The target is a nuclear transport factor 2 family protein from Vineibacter terrae.

Target sequence: MREETTAVVGFESARAPTAELGRSSVTMQTPSDTISLFFQHLDAAEFEKLAALMAADGVWHRQGKALEGPDMVRQAMRERPKDLSTCHIVSNLVVDAADADHAEVSFYNTVFAHTGEAGEGPAPLDVPMAIYRFETSLVRVDGSWRFAKMAGRPMFRRR

Starting binder: QILSMYNMFDEKLYKEMKSKGFKTKEEMKEFLLGVYEKHGESVEDDFLDDLAAAMLDLFQSGSTYEEIRQYLRMLYI

Backbone model:
């Protein structure tokens, strides 16, 4: 089967290879993209999409609970305060180990949070609620990366 | 469901904890573990250890019920 990826711009084009192999793999949803999507879905309260990023037996260690699989994530999200606004910023991300179907990724996570009824403008800005160090494991399932382990530990916390 | 300390922490629990006058993290940790157990909830030890240290500090500094609830709410990642 012909691998057809046209990185539209960038190279020649048009007809090229890509051939480049891993490059195609890297420009599709990657482990790092999956991490960014996780926090985007969490911050946007898109909990079905968030849960879908978990492997069936993947575990999110959150608030002292081991949330195993998409159903437990959905259950936990029902208890998340509705007047909570968050922004989780991922930085200093390193793919510590990877192969075709497994990845270990670490990063810092700076969390801004505000509690209160949403207004028409941006939520008030304060110092970050916390900074976490995350260590995660991902597995590739049916061509998509899913979390096998999502775990963060606090490095700094607002008083 | 799946209950966090925020869900279990009400004014009655606050008053009980305030009256106990915890002096050490280990004393607070043992009490908090009991709260999870009474609700049929599990909790991972390193999270409980961190929570106990924070809750001890909040009670020893004279925090109000609402201040502690705000702290617990802000634990969401």
């Amino acid at each position: 089967m012909r691998e057809e990826t046209t990185a539209v711009v960038g190279f020649e084009s048009a007809r090229a290879p890509t051939a480049e192999l891993g490059r195609s793999s890297v420009t599709m949803q990657t482990p790092s993209d999956t991490i960014s999507l996780f926090f985007q879905h969490l911050d946007a309260a898109e909990f079905e999409k968030l849960a879908a990023l978990m492997a069936a037996d993947g575990v999110w260690h959150r608030q002292g609970k081991a949330l195993e699989g998409p159903d437990m994530v959905r259950q936990a999200m029902r208890e998340r305060p509705k007047d909570l606004s968050t922004c989780h910023i991922v930085s200093n991300l390193v793919v510590d180990a990877a192969d075709a179907d497994h990845a270990e990724v670490s990063f810092y996570n700076t969390v801004f949070a505000h509690t209160g009824e949403a207004g028409e403008g941006p939520a008030p800005l304060d110092v970050p609620m916390a900074i976490y160090r995350f260590e995660t494991s991902l597995v590739r399932v049916d061509g998509s990366w899913r979390f096998a382990k999502m775990a963060g530990r606090p490095m700094f916390r607002r008083r | 469901q799946i209950l966090s300390m925020y869900n279990m922490f009400d004014e009655k629990l606050y008053k009980e904890m305030k009256s106990k006058g915890f002096k050490t993290k280990e004393e607070m940790k043992e009490f908090l573990l009991g709260v999870y157990e009474k609700h049929g909830e599990s909790v991972e030890d390193d999270f409980l250890d961190d929570l106990a240290a924070a809750m001890l500090d909040l009670f020893q500094s004279g925090s109000t019920y609402e201040e502690i609830r705000q702290y617990l709410r802000m634990l969401y990642i």

Every structure here is computed, and every verdict on binding comes from a predicted score for the interface, not from a measurement.

The first mutant, E44->K + Y76->R, ranks far worse than the starting design, our initial baseline. Originally, the binder's loop residue E44 hydrogen bonds to target H61 and G64, while Y76 in helix 4 rests against target Q63, R80 and P81. With both positions positively charged, the binder can no longer be placed reliably on the target. Either substitution could be responsible.

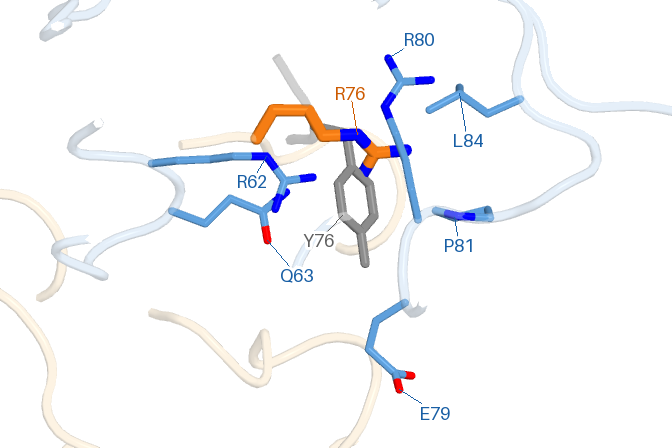
Y76->R laid onto the earlier design's pose near target Q63, R80 and P81, with the old side chain gray, the new one orange and target residues blue. These views use one predicted model apiece and draw its polar contacts as dashes; the description keeps to bonds found in a majority of the models.

Y71->P + M74->K, both in helix 4, is expected to hurt binding. Proline gives up the tyrosine's contact with target R157. Lysine still touches target M129, but loses A113 and sits near the like charge of R158. Charge repulsion and proline's tendency to disrupt helices are both plausible causes, and new contacts with target E79 do not make up the loss.

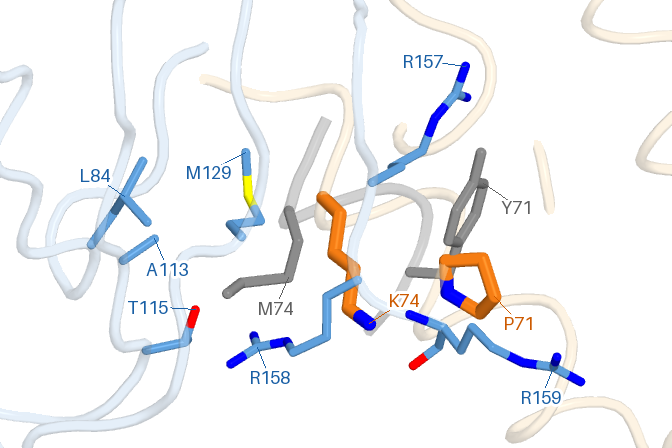
Y71->P + M74->K, shown with target A113, M129, R157 and R158.

With I2->L in the binder's N-terminal loop, predicted binding is essentially unchanged. Isoleucine lies against target K65 and Q75, whereas leucine meets L67, M72, Q75 and A76. The wider hydrophobic footprint brings no clear benefit, so I2 stays.

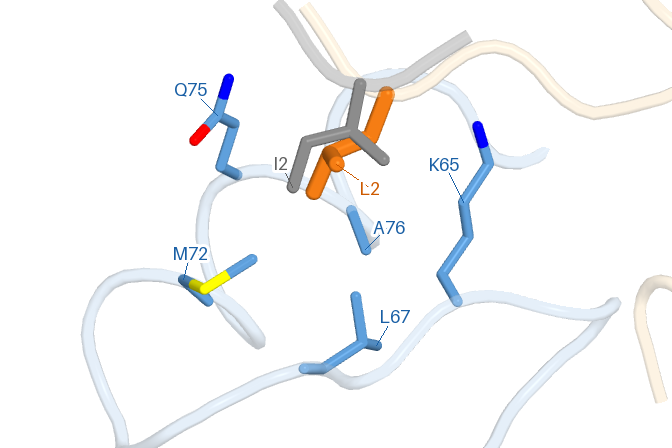
I2->L beside target K65, L67, M72, Q75 and A76.

I2->E + F47->L is far inferior by the score. It puts a charge where I2 leans on target K65 and Q75, and removes the helix 3 aromatic ring that covers target Q63 and G64. No dependable bound arrangement emerges, so there are no new contacts to inspect, and the effects of the two substitutions cannot be separated.

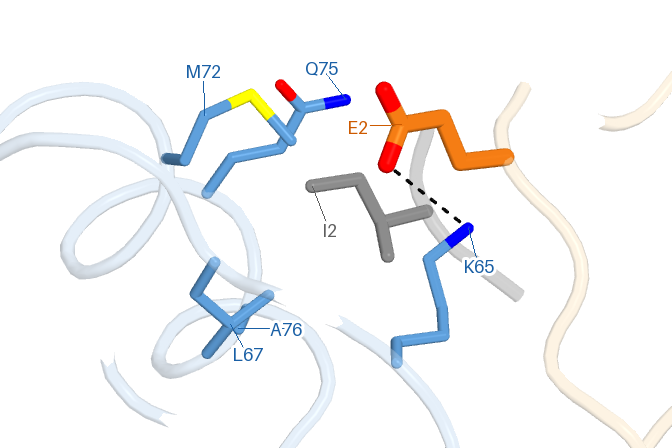
I2->E, with target K65, L67, M72 and Q75 drawn around it.

L75->P, late in helix 4, ranks about level with the baseline. Leucine only grazes target Q63, Y132 and R157. Proline settles against target M129, while the binder's M74 loses touch with target A113. A proline may be tolerated here because little helix remains to disturb, but the substitution is not kept.

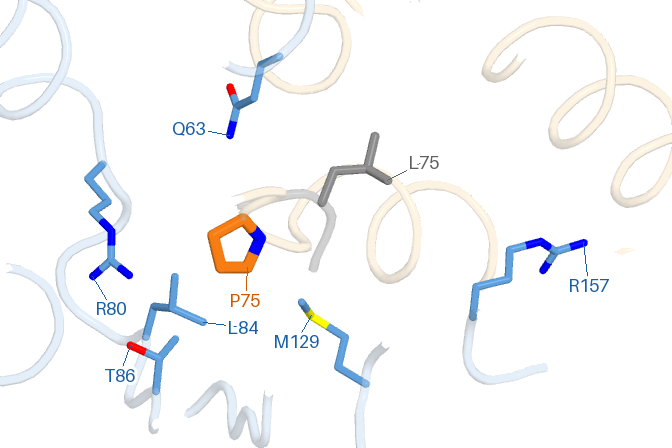
L75->P near target Q63, M129 and R157.

E41->Q + F47->Y improves predicted binding and becomes the baseline. At binder loop position 41, a salt bridge to target K65 turns into a hydrogen bond. Y47 covers target Q63 and G64 just as phenylalanine does, and binder E44 loses its packing against target H61 while keeping the hydrogen bond. These contacts do not readily explain the gain, and neither substitution can claim it alone.

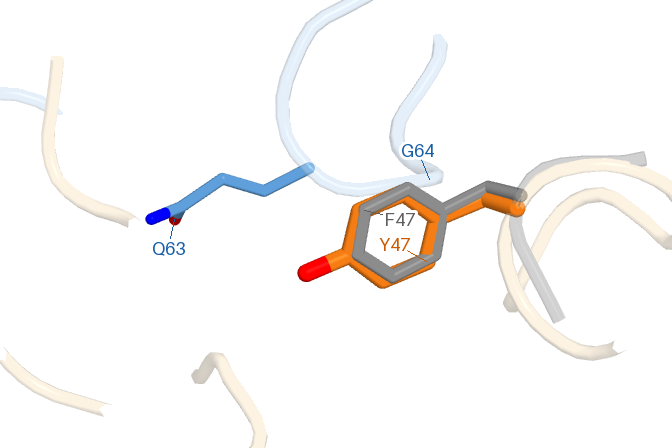
F47->Y alongside target Q63 and G64.

Q41->W ranks worse than this new baseline. Tryptophan lies against target K65 without glutamine's hydrogen bond, and the backbone hydrogen bond between binder S42 and that lysine disappears too. Contacts shift further away as well, including a new salt bridge from binder D50 to target R153. The bulky ring probably upsets the polar contacts around K65 by more than such gains repay, and Q41 is retained.

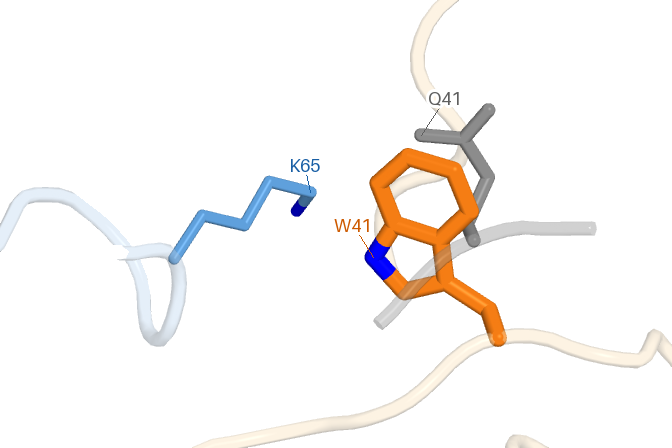
Q41->W next to target K65.

For Q1->N + Y36->Q, predicted binding is sharply reduced. The binder's first residue only brushes the target in either form, near E79. In helix 2, Y36 has little contact with target K65, but Q36 hydrogen bonds to it, and binder Q41 loses its own bond to that lysine. The glutamines may compete for K65, although this swap hardly accounts for so large a drop.

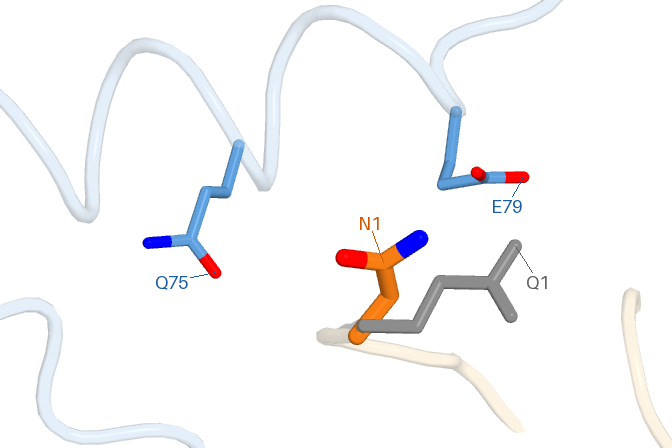
Q1->N, shown with target Q75 and E79.

Y47->L on its own ranks far worse. Without the ring that lies over target Q63 and G64, the prediction finds no trustworthy placement for the binder. Glycine leaves its backbone exposed, and a flat aromatic face likely fits that surface better than branched leucine. This agrees with the earlier mutant containing L47, and with phenylalanine and tyrosine both supporting the modelled complex.

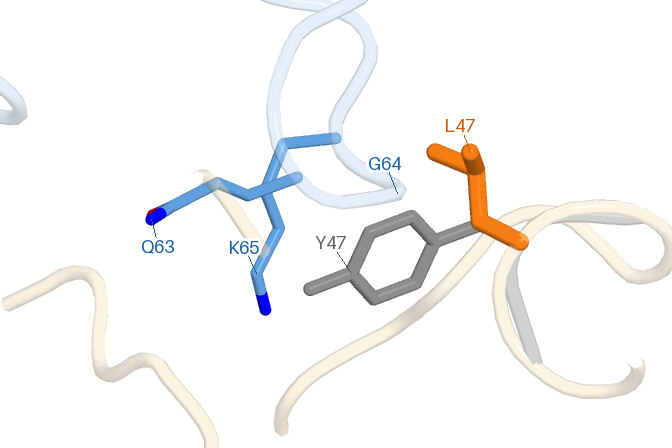
Y47->L laid onto the earlier design's pose, with target Q63, G64 and K65.

E44->L is inferior to the baseline by the score. The binder loop keeps its backbone-to-backbone hydrogen bond with target G64, and leucine touches both H61 and G64, but glutamate's hydrogen bond to H61 is gone. Since this substitution comes alone, it suggests that the histidine is better served by a polar partner than by hydrophobic contact.

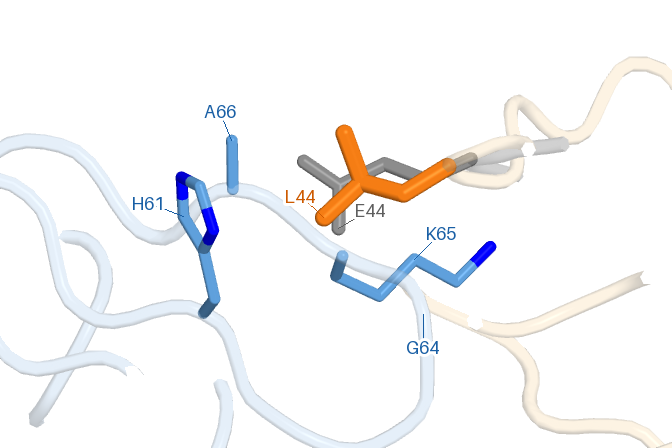
E44->L beside target H61, G64, K65 and A66.

S4->L + Y76->R is expected to weaken binding. In the N-terminal loop, L4 reaches target Q63 and K65, where serine makes scant contact. R76 preserves tyrosine's hydrogen bond to the target E79 backbone and its contact with P81, but no longer packs against Q63, E79 or R80. Binder I2 also loses target L67. A positive charge may sit poorly near target R62 and R80, though neither mutant carrying R76 tests it alone.

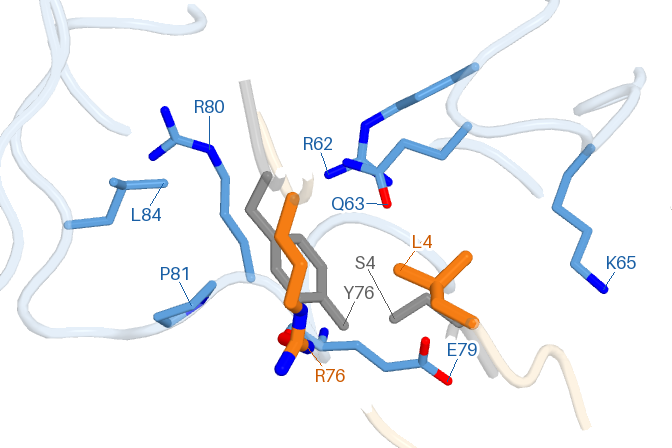
S4->L + Y76->R among target R62, Q63, K65, E79, R80 and P81.

Y76->Q is far superior by the score and is carried forward. Tyrosine mostly packs against this part of the target, with a hydrogen bond to the E79 backbone. Q76 keeps the P81 contact and trades the rest for backbone hydrogen bonds with target R62 and R80 and a hydrogen bond to Q63. Next door, binder I77 gains contact with target T86. A smaller, neutral, polar side chain seems to let the binder's C-terminus seat more snugly.

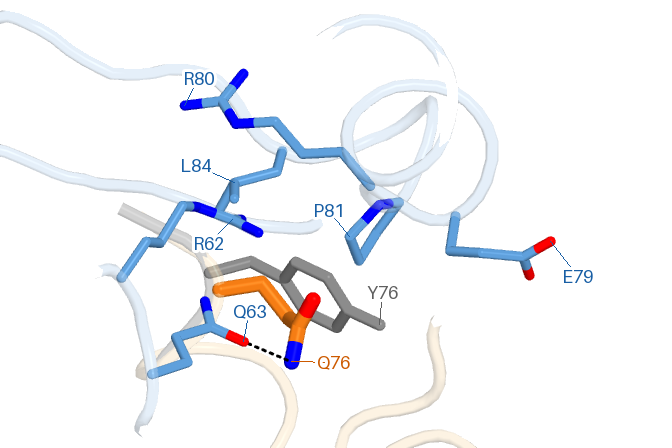
Y76->Q, surrounded by target R62, Q63, E79, R80 and P81.

I77->F, at the binder's C-terminus, leaves predicted binding about where it is. Both side chains nestle against target V111, M129 and Y132. Phenylalanine adds packing with target H88 and A130, but gives up T86 and the backbone hydrogen bond with H88, while nearby helix 4 contacts reshuffle. The gains and losses appear to cancel, and the baseline keeps I77.

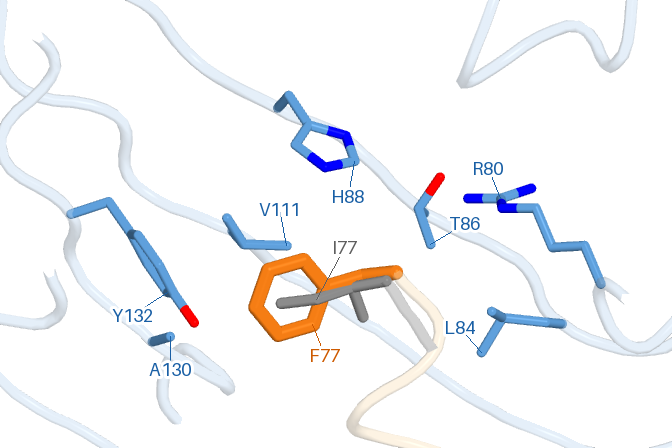
I77->F with target T86, H88, V111, A130 and Y132.

I2->V is expected neither to help nor to hurt. In the current baseline, I2 touches target K65, L67, M72, Q75 and A76, and the shorter valine reaches all but L67. A hydrogen bond to target Q63 also passes from binder Q76 to Y47. I2 stays, though this patch seems to accept isoleucine, leucine and valine about equally.

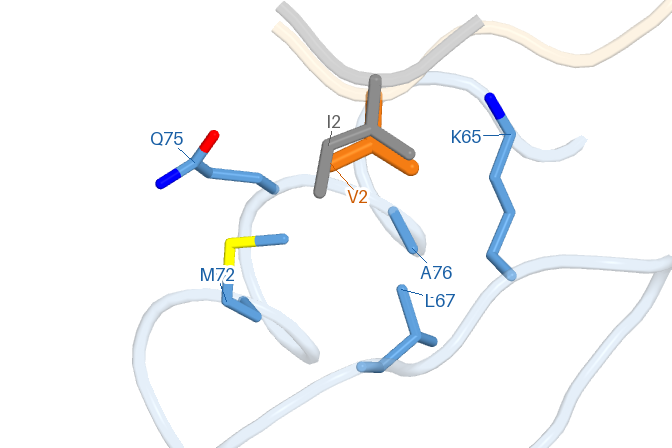
I2->V near target K65, L67, M72, Q75 and A76.

R73->K in helix 4 ranks better and joins the baseline. Arginine and lysine both lie against target P81 and T115 and form a salt bridge with D83, so the contacts alone do not explain the improvement. Lysine's smaller charged tip may simply fit the site more comfortably.

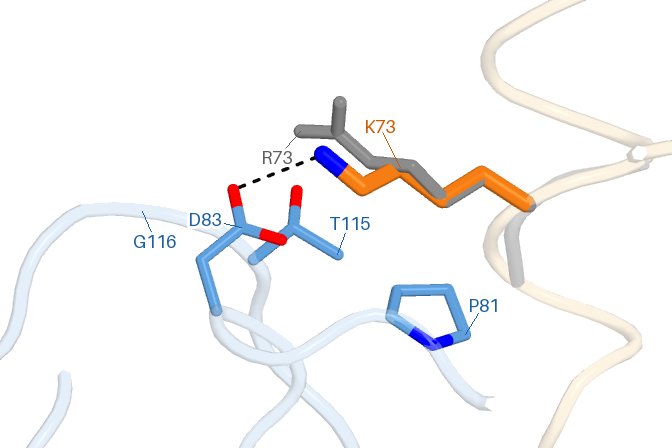
R73->K beside target P81, D83 and T115.

M74->L is on a par with the baseline by the score. Leucine retains methionine's contacts with target A113, T115 and M129 and adds H114, while binder Y71 and L75 also come to touch target M129. Either hydrophobic side chain appears adequate, and the added contacts bring no clear advantage, so M74 remains.

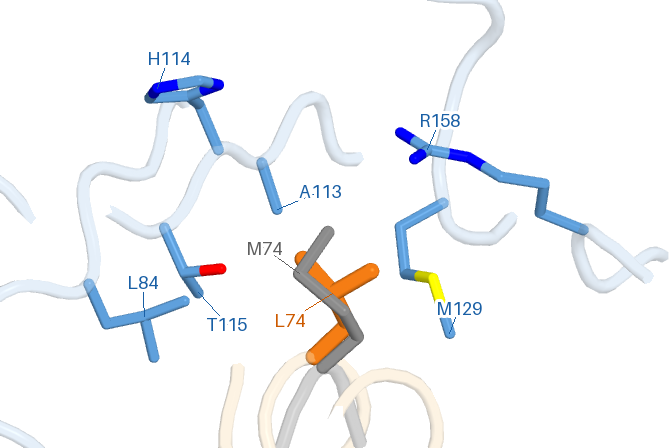
M74->L, shown with target A113, H114, T115 and M129.

The best design overall carries E41->Q + F47->Y + R73->K + Y76->Q. It ranks far better than the starting binder, and its interface is predicted with confidence.

Final binder: QILSMYNMFDEKLYKEMKSKGFKTKEEMKEFLLGVYEKHGQSVEDDYLDDLAAAMLDLFQSGSTYEEIRQYLKMLQI

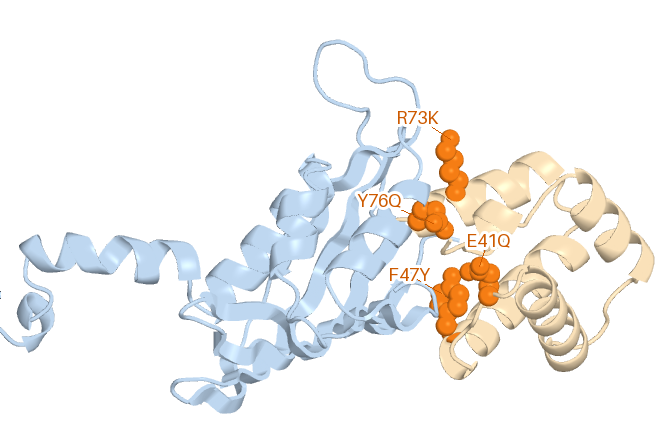
The whole final complex, with the target pale blue, the binder pale orange and the side chains that differ from the start as orange spheres.

Against this target, the predictions favor a binder that grips the strand and turn from H61 to K65. That calls for an aromatic ring at binder position 47 over target Q63 and G64, and a glutamate at 44 to hydrogen bond with target H61. Binder L3, Q41 and S42 supply hydrogen bonds to target K65, with Q41 favored in combination with Y47.

At the binder's C-terminal end, the largest predicted gain comes from a neutral, polar glutamine at 76, and lysine is preferred to arginine at 73, opposite target D83. Binder positions 2, 74 and 77 provide hydrophobic packing and tolerate some change of shape, though extra contact there does not by itself improve predicted binding.

The predictions argue against leucine at binder positions 44 and 47 and bulky tryptophan at 41. They also disfavor mutants with a negative charge at 2, a positive charge at 44, 74 or 76, proline at 71, or N1 together with Q36, but those warnings rest on paired substitutions and are less certain for any single position.